Substitutions in an antibody Fv modelled against desulfoferrodoxin

The target is desulfoferrodoxin from Eubacteriales, possibly a single domain of it: MKQTLTFFRCAHCGAILSELRRGARPLCCGEPMCALTPNAAVASLDRHLPYVEIGGDQLTCRVGIEPHEMTEAHFIEWICLETVKGYQWKRMQLGEDAVPQAEFKIADDLPVACYAYCNLHGLWRTSI

The starting design is an antibody Fv: VH: EVQLQESGTELVKPGASVKISCKASGYTFTDYSDHWVKQRPEQGLEWIGYIIPEYGLIKYNEKFKVKATLTADQSSSTAYMQLNSLTSEDSAVYFCKRQALALGDLEYWGQGTTLTVSS VL: DIELTQSPSSLSASLGGKVTITCKASQDIYKFLGWYQHKPGKGPRLLIHYTSNLQPGIPSRFRGSGSGRDYSFSISNLEGGDIATYYCLQRFGLSTFGGGTKLEIK

Predicted complex (target, then binder):
Amino acid sequence: MKQTLTFFRCAHCGAILSELRRGARPLCCGEPMCALTPNAAVASLDRHLPYVEIGGDQLTCRVGIEPHEMTEAHFIEWICLETVKGYQWKRMQLGEDAVPQAEFKIADDLPVACYAYCNLHGLWRTSI
Amino acid sequence: EVQLQESGTELVKPGASVKISCKASGYTFTDYSDHWVKQRPEQGLEWIGYIIPEYGLIKYNEKFKVKATLTADQSSSTAYMQLNSLTSEDSAVYFCKRQALALGDLEYWGQGTTLTVSS
Amino acid sequence: DIELTQSPSSLSASLGGKVTITCKASQDIYKFLGWYQHKPGKGPRLLIHYTSNLQPGIPSRFRGSGSGRDYSFSISNLEGGDIATYYCLQRFGLSTFGGGTKLEIK
Repeated sequence: MKQTLTFFRCAHCGAILSELRRGARPLCCGEPMCALTPNAAVASLDRHLPYVEIGGDQLTCRVGIEPHEMTEAHFIEWICLETVKGYQWKRMQLGEDAVPQAEFKIADDLPVACYAYCNLHGLWRTSI
Repeated sequence: EVQLQESGTELVKPGASVKISCKASGYTFTDYSDHWVKQRPEQGLEWIGYIIPEYGLIKYNEKFKVKATLTADQSSSTAYMQLNSLTSEDSAVYFCKRQALALGDLEYWGQGTTLTVSS
Repeated sequence: DIELTQSPSSLSASLGGKVTITCKASQDIYKFLGWYQHKPGKGPRLLIHYTSNLQPGIPSRFRGSGSGRDYSFSISNLEGGDIATYYCLQRFGLSTFGGGTKLEIK
């Protein structure tokens, strides 16, 4: 069975989880967490869809086709690269990351998808 | 592999409109943008705009915002560019390009469409 | 709009030689820059993407480098088939091309 990277979010506290092993629906704040659906929000696609550059064993993911802003009110929280053998997750930092992008090194593995999480507009995904 | 076939050479009068097509054949990627580029001998290459048919997203170079209208027909895998109120400055070769959204090395170009606007 | 200043506008060089073309952006473009070859009667051909990554089938005598606002492209061991006009293109914002460089080989 092929496992797909899934993210859950608590509607009350905003906690985000992903499972290393599939199990029962996680609970947070006394309620089941919601599985995030990528690309579901009504928002600027050009600013949210991950854009990916691949060369050799390196991959750069930028959010989006035109760079998303990085302000306290509206920013990209993190970028995650899903691979055949796992994933790599990188936090974006306000004040330091003027452009929401991350570089990943892929050795003995293959890229599958790149994810980004916007504080206002949720989860976004581009298939590789 | 994707191959892009543009509509043929056009000779048109000033003030007219023209619609250039770019039909893709072959199987490849699902998330793509179709771009249009203008080429004039002394002006080089100018990017006109793109369309992402899946999401209905269209973006234009400000210079071409009024001149060009981009559309697409996903069922026929064809992108279109309409140029309005033609003048001699619109005489050029126009290229289409299809580019993967999640990619740095997958893009395909049409052969170019020569447009001549003569008085 | 992000402007690209490409230099020089034309070049003449000898077979087997080396040429270098530069592209300066009006702002940091974070390495989102490609290099194209264009020959009359054909569509442009992408040679290098993301500053230095060669497209499949492009020989290693084509090279790209740079960061920030300053980028360069070189061709070593020039061949007659390299006669073309070369363009940089940025993909950080809405795309823009450099002014182009005509390469002739004597």

The site is a stretch of beta strands, including Tyr51, Glu53, Thr60, Arg62 and Glu103, bordered by loops carrying Ile65, Glu66, Pro67 and Val99 and by a helical segment with Leu45 and Asp46. The heavy chain (HC) meets the helical side, and the light chain (LC) covers much of the strand surface. Binder residues always carry HC or LC, and those without a prefix are the target's. Numbering is sequential along each chain and follows no antibody scheme. All structures and binding changes here are computed predictions, not experimental observations.

Following LC R91Y, the first trial, the target is predicted to be bound about as well as by the starting design. LC Arg91, in CDR-L3, hydrogen bonds to Arg62 through its backbone. Tyrosine keeps that bond, lies against Tyr51 and Glu53, and adds a hydrogen bond to Glu53. The extra contacts bring no clear gain, so the starting design remains the running best.

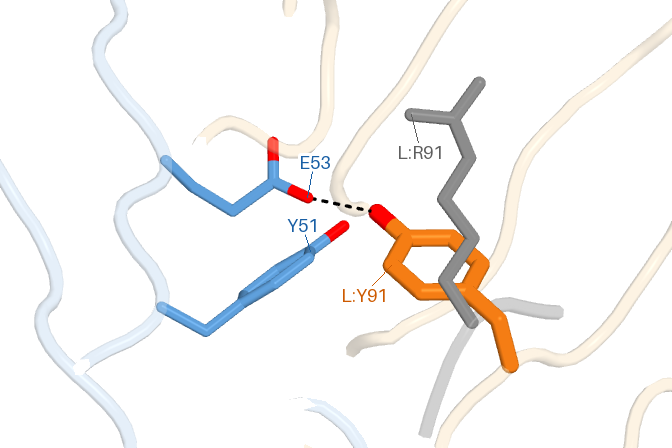
LC R91Y, with the old side chain in gray, the new one in orange, and target residues Tyr51 and Glu53 in blue. The close-ups each come from a single predicted structure, whose polar contacts are dashed; a bond that most other predictions lack is treated as absent in the text.

When LC L94S is introduced into the running best, predicted binding holds steady. The CDR-L3 leucine rests against Glu66, which serine hardly reaches. Meanwhile HC Lys59 forms a salt bridge with Glu66, HC Tyr50 meets Ile65, and HC Leu57 leaves Asp46. The gains and losses may simply cancel, and the leucine stays.

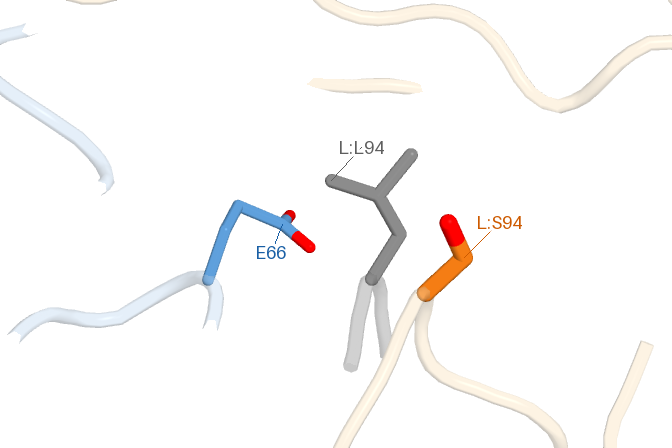
LC L94S beside Glu66 of the target.

Modelled binding with LC F92E worsens sharply. This CDR-L3 phenylalanine lies against Pro67 and Val99, a nonpolar patch formed by the target's loops. The glutamate variant cannot be placed reliably on the target, so its contacts are unknown. A likely cause is that a carboxylate would have to shed water there without finding a polar partner. The substitution is dropped.

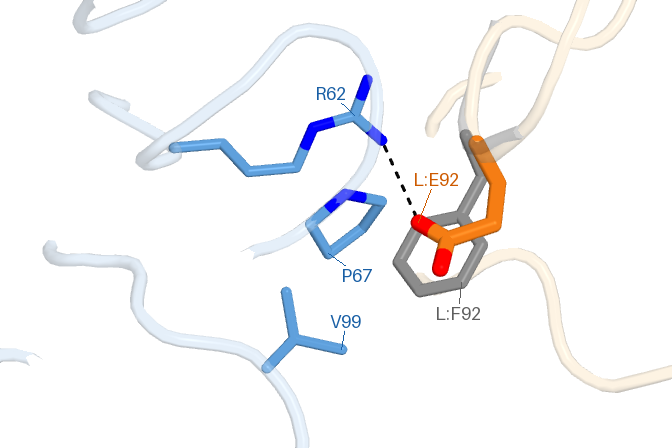
LC F92E with target residues Arg62, Pro67 and Val99.

Following LC Y50F, the target is expected to be bound about as well as by the running best. LC Tyr50, in CDR-L2, sits against Glu53 and Thr60 and hydrogen bonds to Thr60 and Glu103. Phenylalanine keeps the packing and loses the hydrogen bonds, which suggests that the ring matters more than its hydroxyl. With no gain, tyrosine is retained.

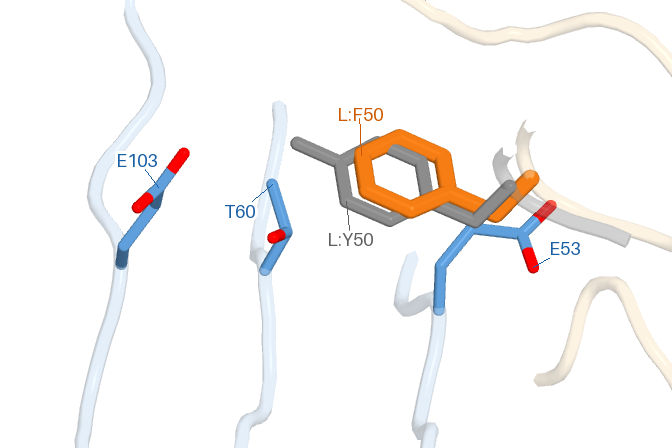
LC Y50F with target residues Glu53, Thr60 and Glu103.

When LC N53T is introduced, predicted binding declines steeply. The CDR-L2 asparagine lies over Gly55, while the threonine variant yields no trustworthy arrangement of the complex. Threonine branches right next to the backbone and may fit poorly against the strand, but without contacts to inspect that is conjecture. The running best is unchanged.

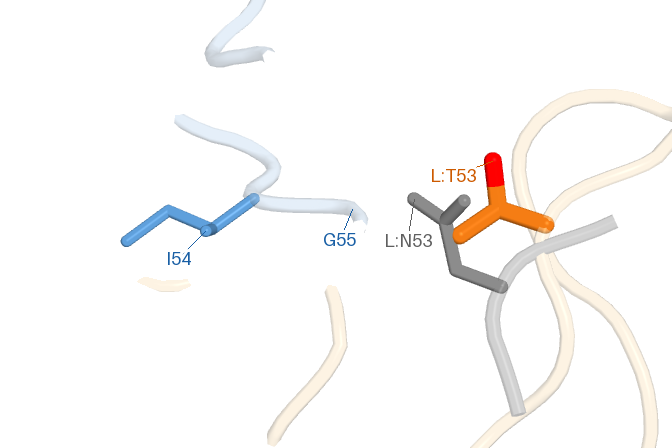
LC N53T near Ile54 and Gly55 of the target.

Computed binding with HC Y50N is far worse. This CDR-H2 tyrosine only grazes Asp46, Ile65 and Glu66, and asparagine retains just the faint contact with Asp46. The larger changes lie elsewhere: HC Leu101 loses Ile65, HC Ala102 loses Thr126 and LC Phe32 loses Tyr51, although LC Tyr30 gains Ala98. The ring probably helps brace the surrounding loops, and it stays.

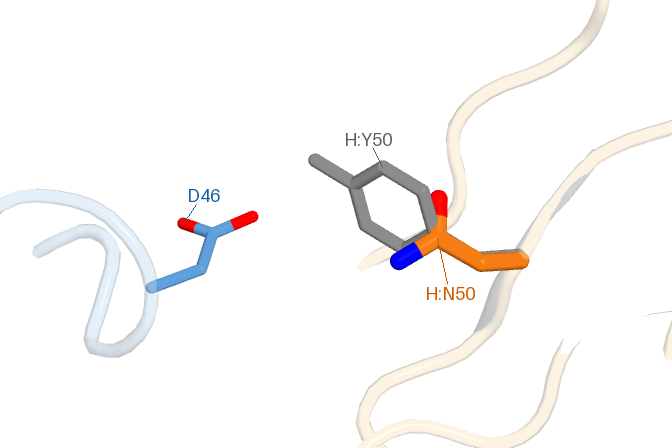
HC Y50N near target Asp46, with the old binder laid onto the new pose.

Following HC L103I, the target is predicted to be bound better than by the running best. Leucine at this CDR-H3 position merely brushes Tyr51 and Val52, whereas isoleucine settles against Val52 and Ile128. HC Ala102 shifts from Thr126 to Tyr51, and HC Lys59 gains a salt bridge with Glu66. The two side chains are isomers, so the benefit plausibly comes from shape, with the relocated branch fitting this aliphatic patch more closely. This becomes the running best.

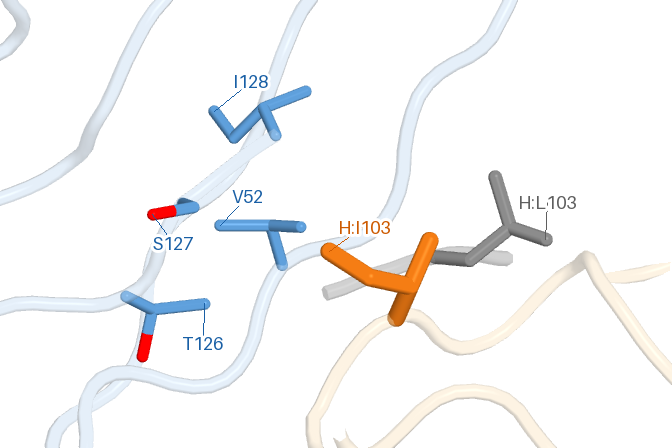
HC L103I with target residues Val52, Thr126, Ser127 and Ile128.

When HC G104R is introduced into that design, modelled binding declines. The CDR-H3 glycine makes a main-chain hydrogen bond with the backbone of Val52. Arginine preserves it and reaches Tyr51, but brings its positive charge close to Arg62. HC Leu101 and HC Ala102 also come away from Leu49, and the latter from Tyr51, while CDR-H2 gains some packing. Repulsion and a disturbed CDR-H3 could both contribute, and the glycine is kept.

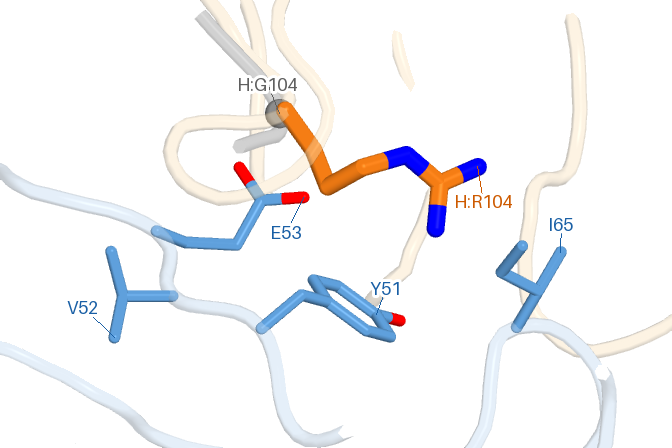
HC G104R with target residues Tyr51, Val52, Glu53 and Ile65.

Predicted binding with LC R91Y, now tried alongside HC Ile103, holds. Tyrosine again contacts Tyr51, hydrogen bonds to Glu53 and keeps the backbone bond to Arg62. Across the interface, HC Lys59 loses its packing against Asp46 and its salt bridge with Glu66, which may offset the local gain. The substitution is not carried forward.

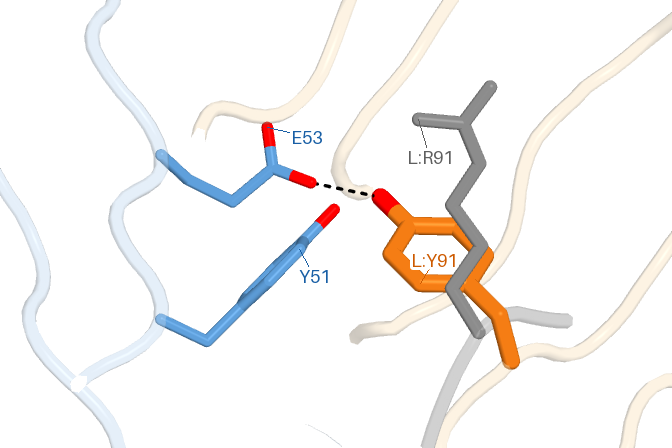
LC R91Y beside target residues Tyr51 and Glu53.

Following LC N53F, the target is expected to be bound better than by the running best. Where asparagine rested on Gly55 alone, phenylalanine spreads over Glu53, Ile54, Gly55 and Gln58. New hydrogen bonds join HC Asp105 to the Ile54 backbone and the LC Tyr50 backbone to Glu53, and LC Phe32 reaches Thr60, though HC Ala102 leaves Tyr51. A glycine leaves the strand's backbone exposed, and a flat ring may cover such a surface in a way that the short, branched threonine could not. This substitution joins HC L103I in the running best.

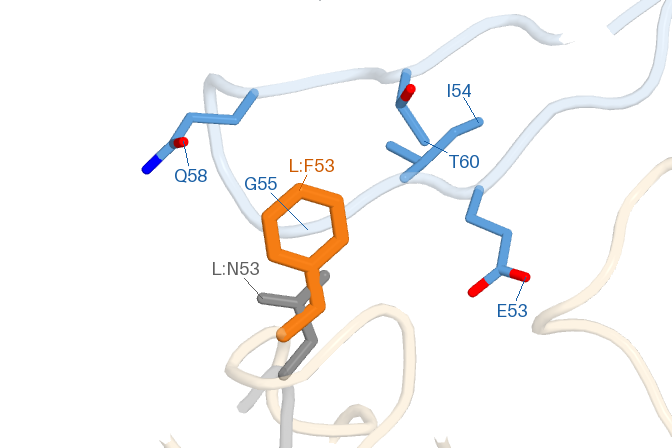
LC N53F with target residues Glu53, Ile54, Gly55, Gln58 and Thr60.

When LC R91K is introduced, computed binding holds steady. Lysine keeps the positive charge and the backbone bond to Arg62, and adds a hydrogen bond to Tyr51. LC Tyr50 trades a hydrogen bond to Gln101 for one to Thr60. One long, basic side chain appears to serve as well as the other, and arginine remains.

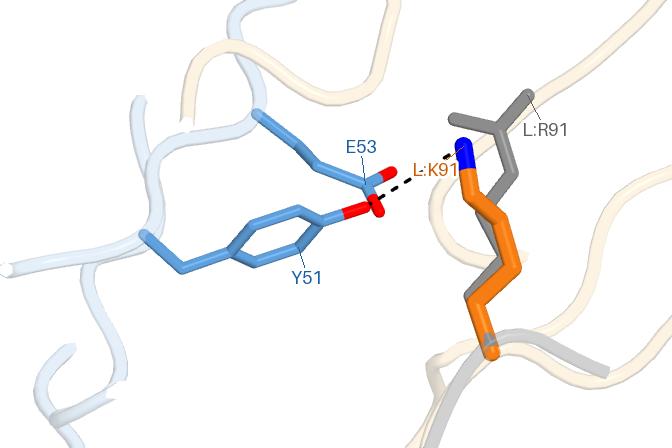
LC R91K beside target residues Tyr51 and Glu53.

Binding with LC R91L is predicted to worsen. The backbone bond to Arg62 survives, but HC Asp105 loses its bond to Ile54 and LC Phe32 comes off Thr60. Arginine, lysine and tyrosine all offer a polar tip to the region around Tyr51 and Glu53, so the shorter, wholly nonpolar leucine may suit those surroundings less well. It is set aside.

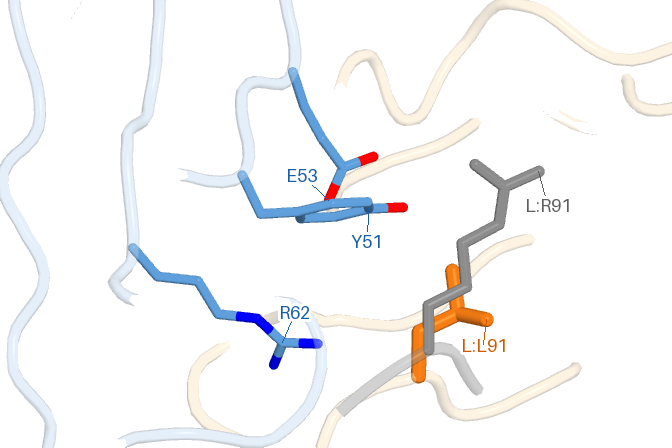
LC R91L with target residues Tyr51, Glu53 and Arg62.

Following HC Y55K, the target is predicted to be bound less well than by the running best. Both tyrosine and lysine at this CDR-H2 position touch Leu45. HC Tyr50 gains Ile65, but the HC Asp105 bond to Ile54 and the LC Phe32 contact with Thr60 disappear again. A ring may cover Leu45 better than a flexible, charged chain, although the local contacts do not explain those distant losses. Tyrosine stays.

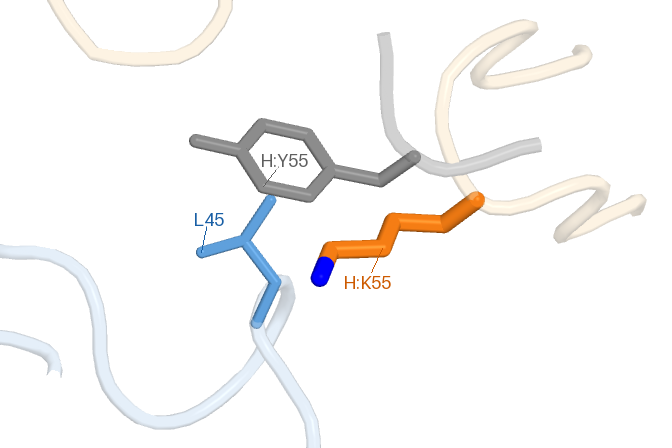
HC Y55K beside Leu45 of the target.

When LC F32W is introduced, modelled binding stays about level. The CDR-L1 phenylalanine lies among Tyr51, Thr60, Arg62 and Gln101. Tryptophan keeps these, extends to Glu53 and hydrogen bonds to Gln101. LC Tyr30 and LC Arg91 gain polar contacts, including a salt bridge from the latter to Glu53, while LC Tyr50 loses its packing on that glutamate. There seems to be room for a larger ring but no clear advantage, so phenylalanine is retained.

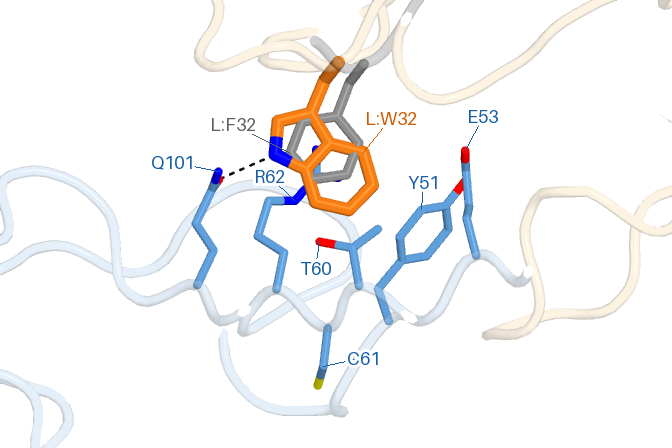
LC F32W with target residues Tyr51, Glu53, Thr60, Arg62 and Gln101.

Computed binding with HC L101V holds. Leucine in CDR-H3 spans Leu49 and Ile65, and the shorter valine reaches only Ile65. This side chain's contact with Leu49 therefore looks dispensable, but removing it gains nothing and the running best stands.

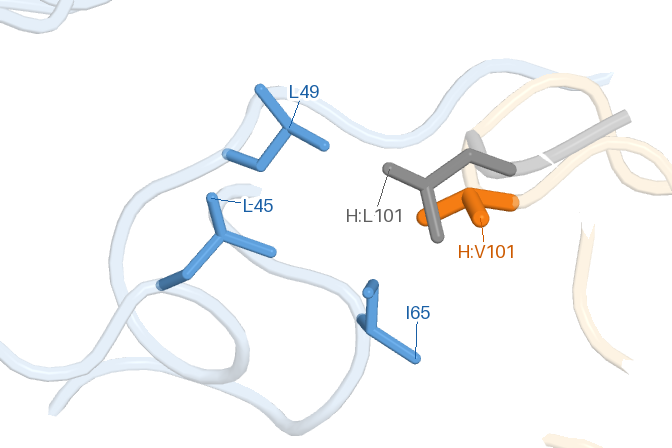
HC L101V with target residues Leu45, Leu49 and Ile65.

Following HC D105N, the target is expected to be bound about as well as by the running best. Aspartate and asparagine at this CDR-H3 position both hydrogen bond to the backbone of Ile54. The partner is an uncharged peptide group, which probably explains why the negative charge is unnecessary. Aspartate is kept.

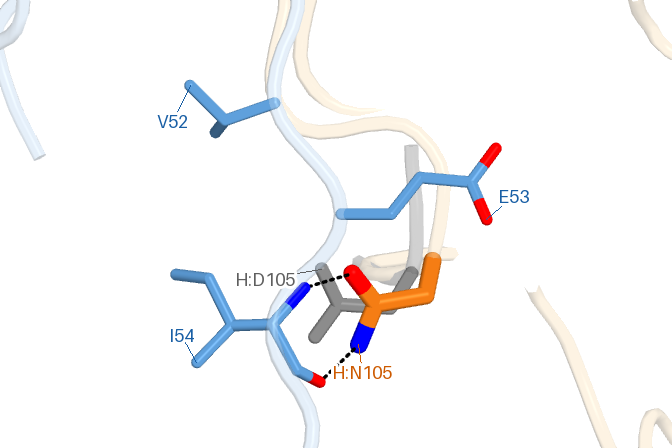
HC D105N with target residues Val52, Glu53 and Ile54.

When LC Y30Q is introduced, predicted binding falls a long way. The CDR-L1 tyrosine rests on Val99. Glutamine still touches it and adds a hydrogen bond to Gln101, while HC Gln99 gains one to Tyr51. However, the contacts that arrived with LC N53F are lost: HC Asp105 to Ile54, LC Phe32 to Thr60, and the LC Tyr50 backbone to Glu53. The ring may help seat the whole Fv against the strands, and the substitution is discarded.

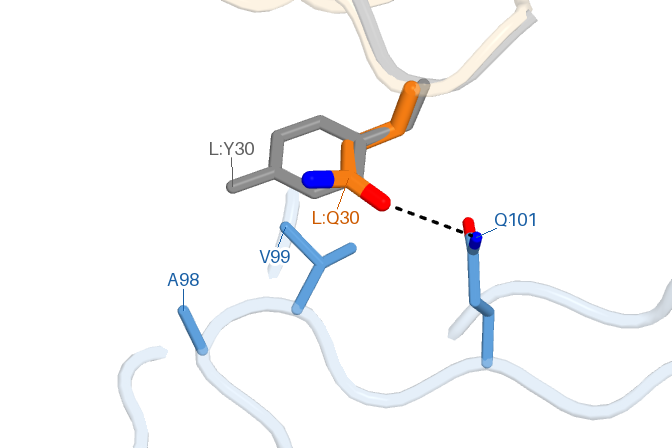
LC Y30Q with target residues Ala98, Val99 and Gln101.

The best design overall carries HC L103I and LC N53F. It is predicted to bind far better than the starting design, and its interface is modelled with confidence.

Its sequence is: VH: EVQLQESGTELVKPGASVKISCKASGYTFTDYSDHWVKQRPEQGLEWIGYIIPEYGLIKYNEKFKVKATLTADQSSSTAYMQLNSLTSEDSAVYFCKRQALAIGDLEYWGQGTTLTVSS VL: DIELTQSPSSLSASLGGKVTITCKASQDIYKFLGWYQHKPGKGPRLLIHYTSFLQPGIPSRFRGSGSGRDYSFSISNLEGGDIATYYCLQRFGLSTFGGGTKLEIK

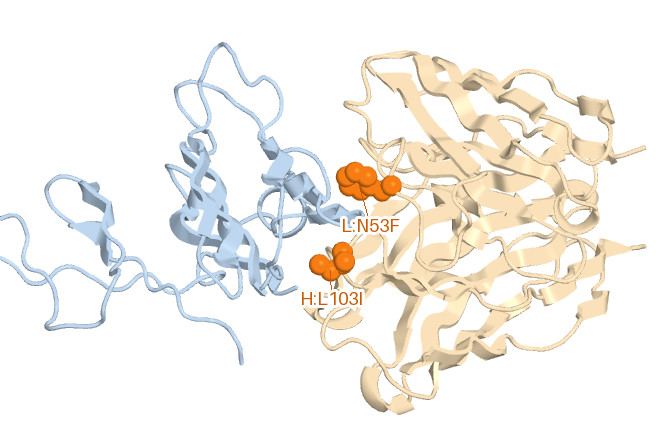
The whole final complex, with the target in pale blue, the binder in pale orange, and the side chains changed by HC L103I and LC N53F as orange spheres.

For this target, the predictions favor well-fitted nonpolar side chains along the strand from Tyr51 to Gly55: isoleucine at HC 103 against Val52 and Ile128, and phenylalanine at LC 53 over Gly55 and its neighbours. The same strand is held by backbone hydrogen bonds from HC Ala102 and HC Gly104, by the framework residue LC His49, and by aspartate or asparagine at HC 105. Around it, aromatic rings are preferred at LC 30 and LC 92 near Val99, at HC 55 on Leu45, and at HC 50, apparently as a support. HC Lys59 pairs with Asp46 and Glu66, though it was never itself varied.

There is latitude for phenylalanine or tryptophan at LC 32, tyrosine or phenylalanine at LC 50, leucine or serine at LC 94, leucine or valine at HC 101, and a long, polar-tipped residue at LC 91. The predictions argue against replacing the rings at LC 30, LC 92, HC 50 and HC 55 with polar or charged chains, and against arginine at HC 104 near Arg62, threonine at LC 53 or leucine at LC 91. Extra hydrogen bonds do not reliably improve predicted binding, and the gains come where a nonpolar side chain covers surface that its predecessor hardly reached.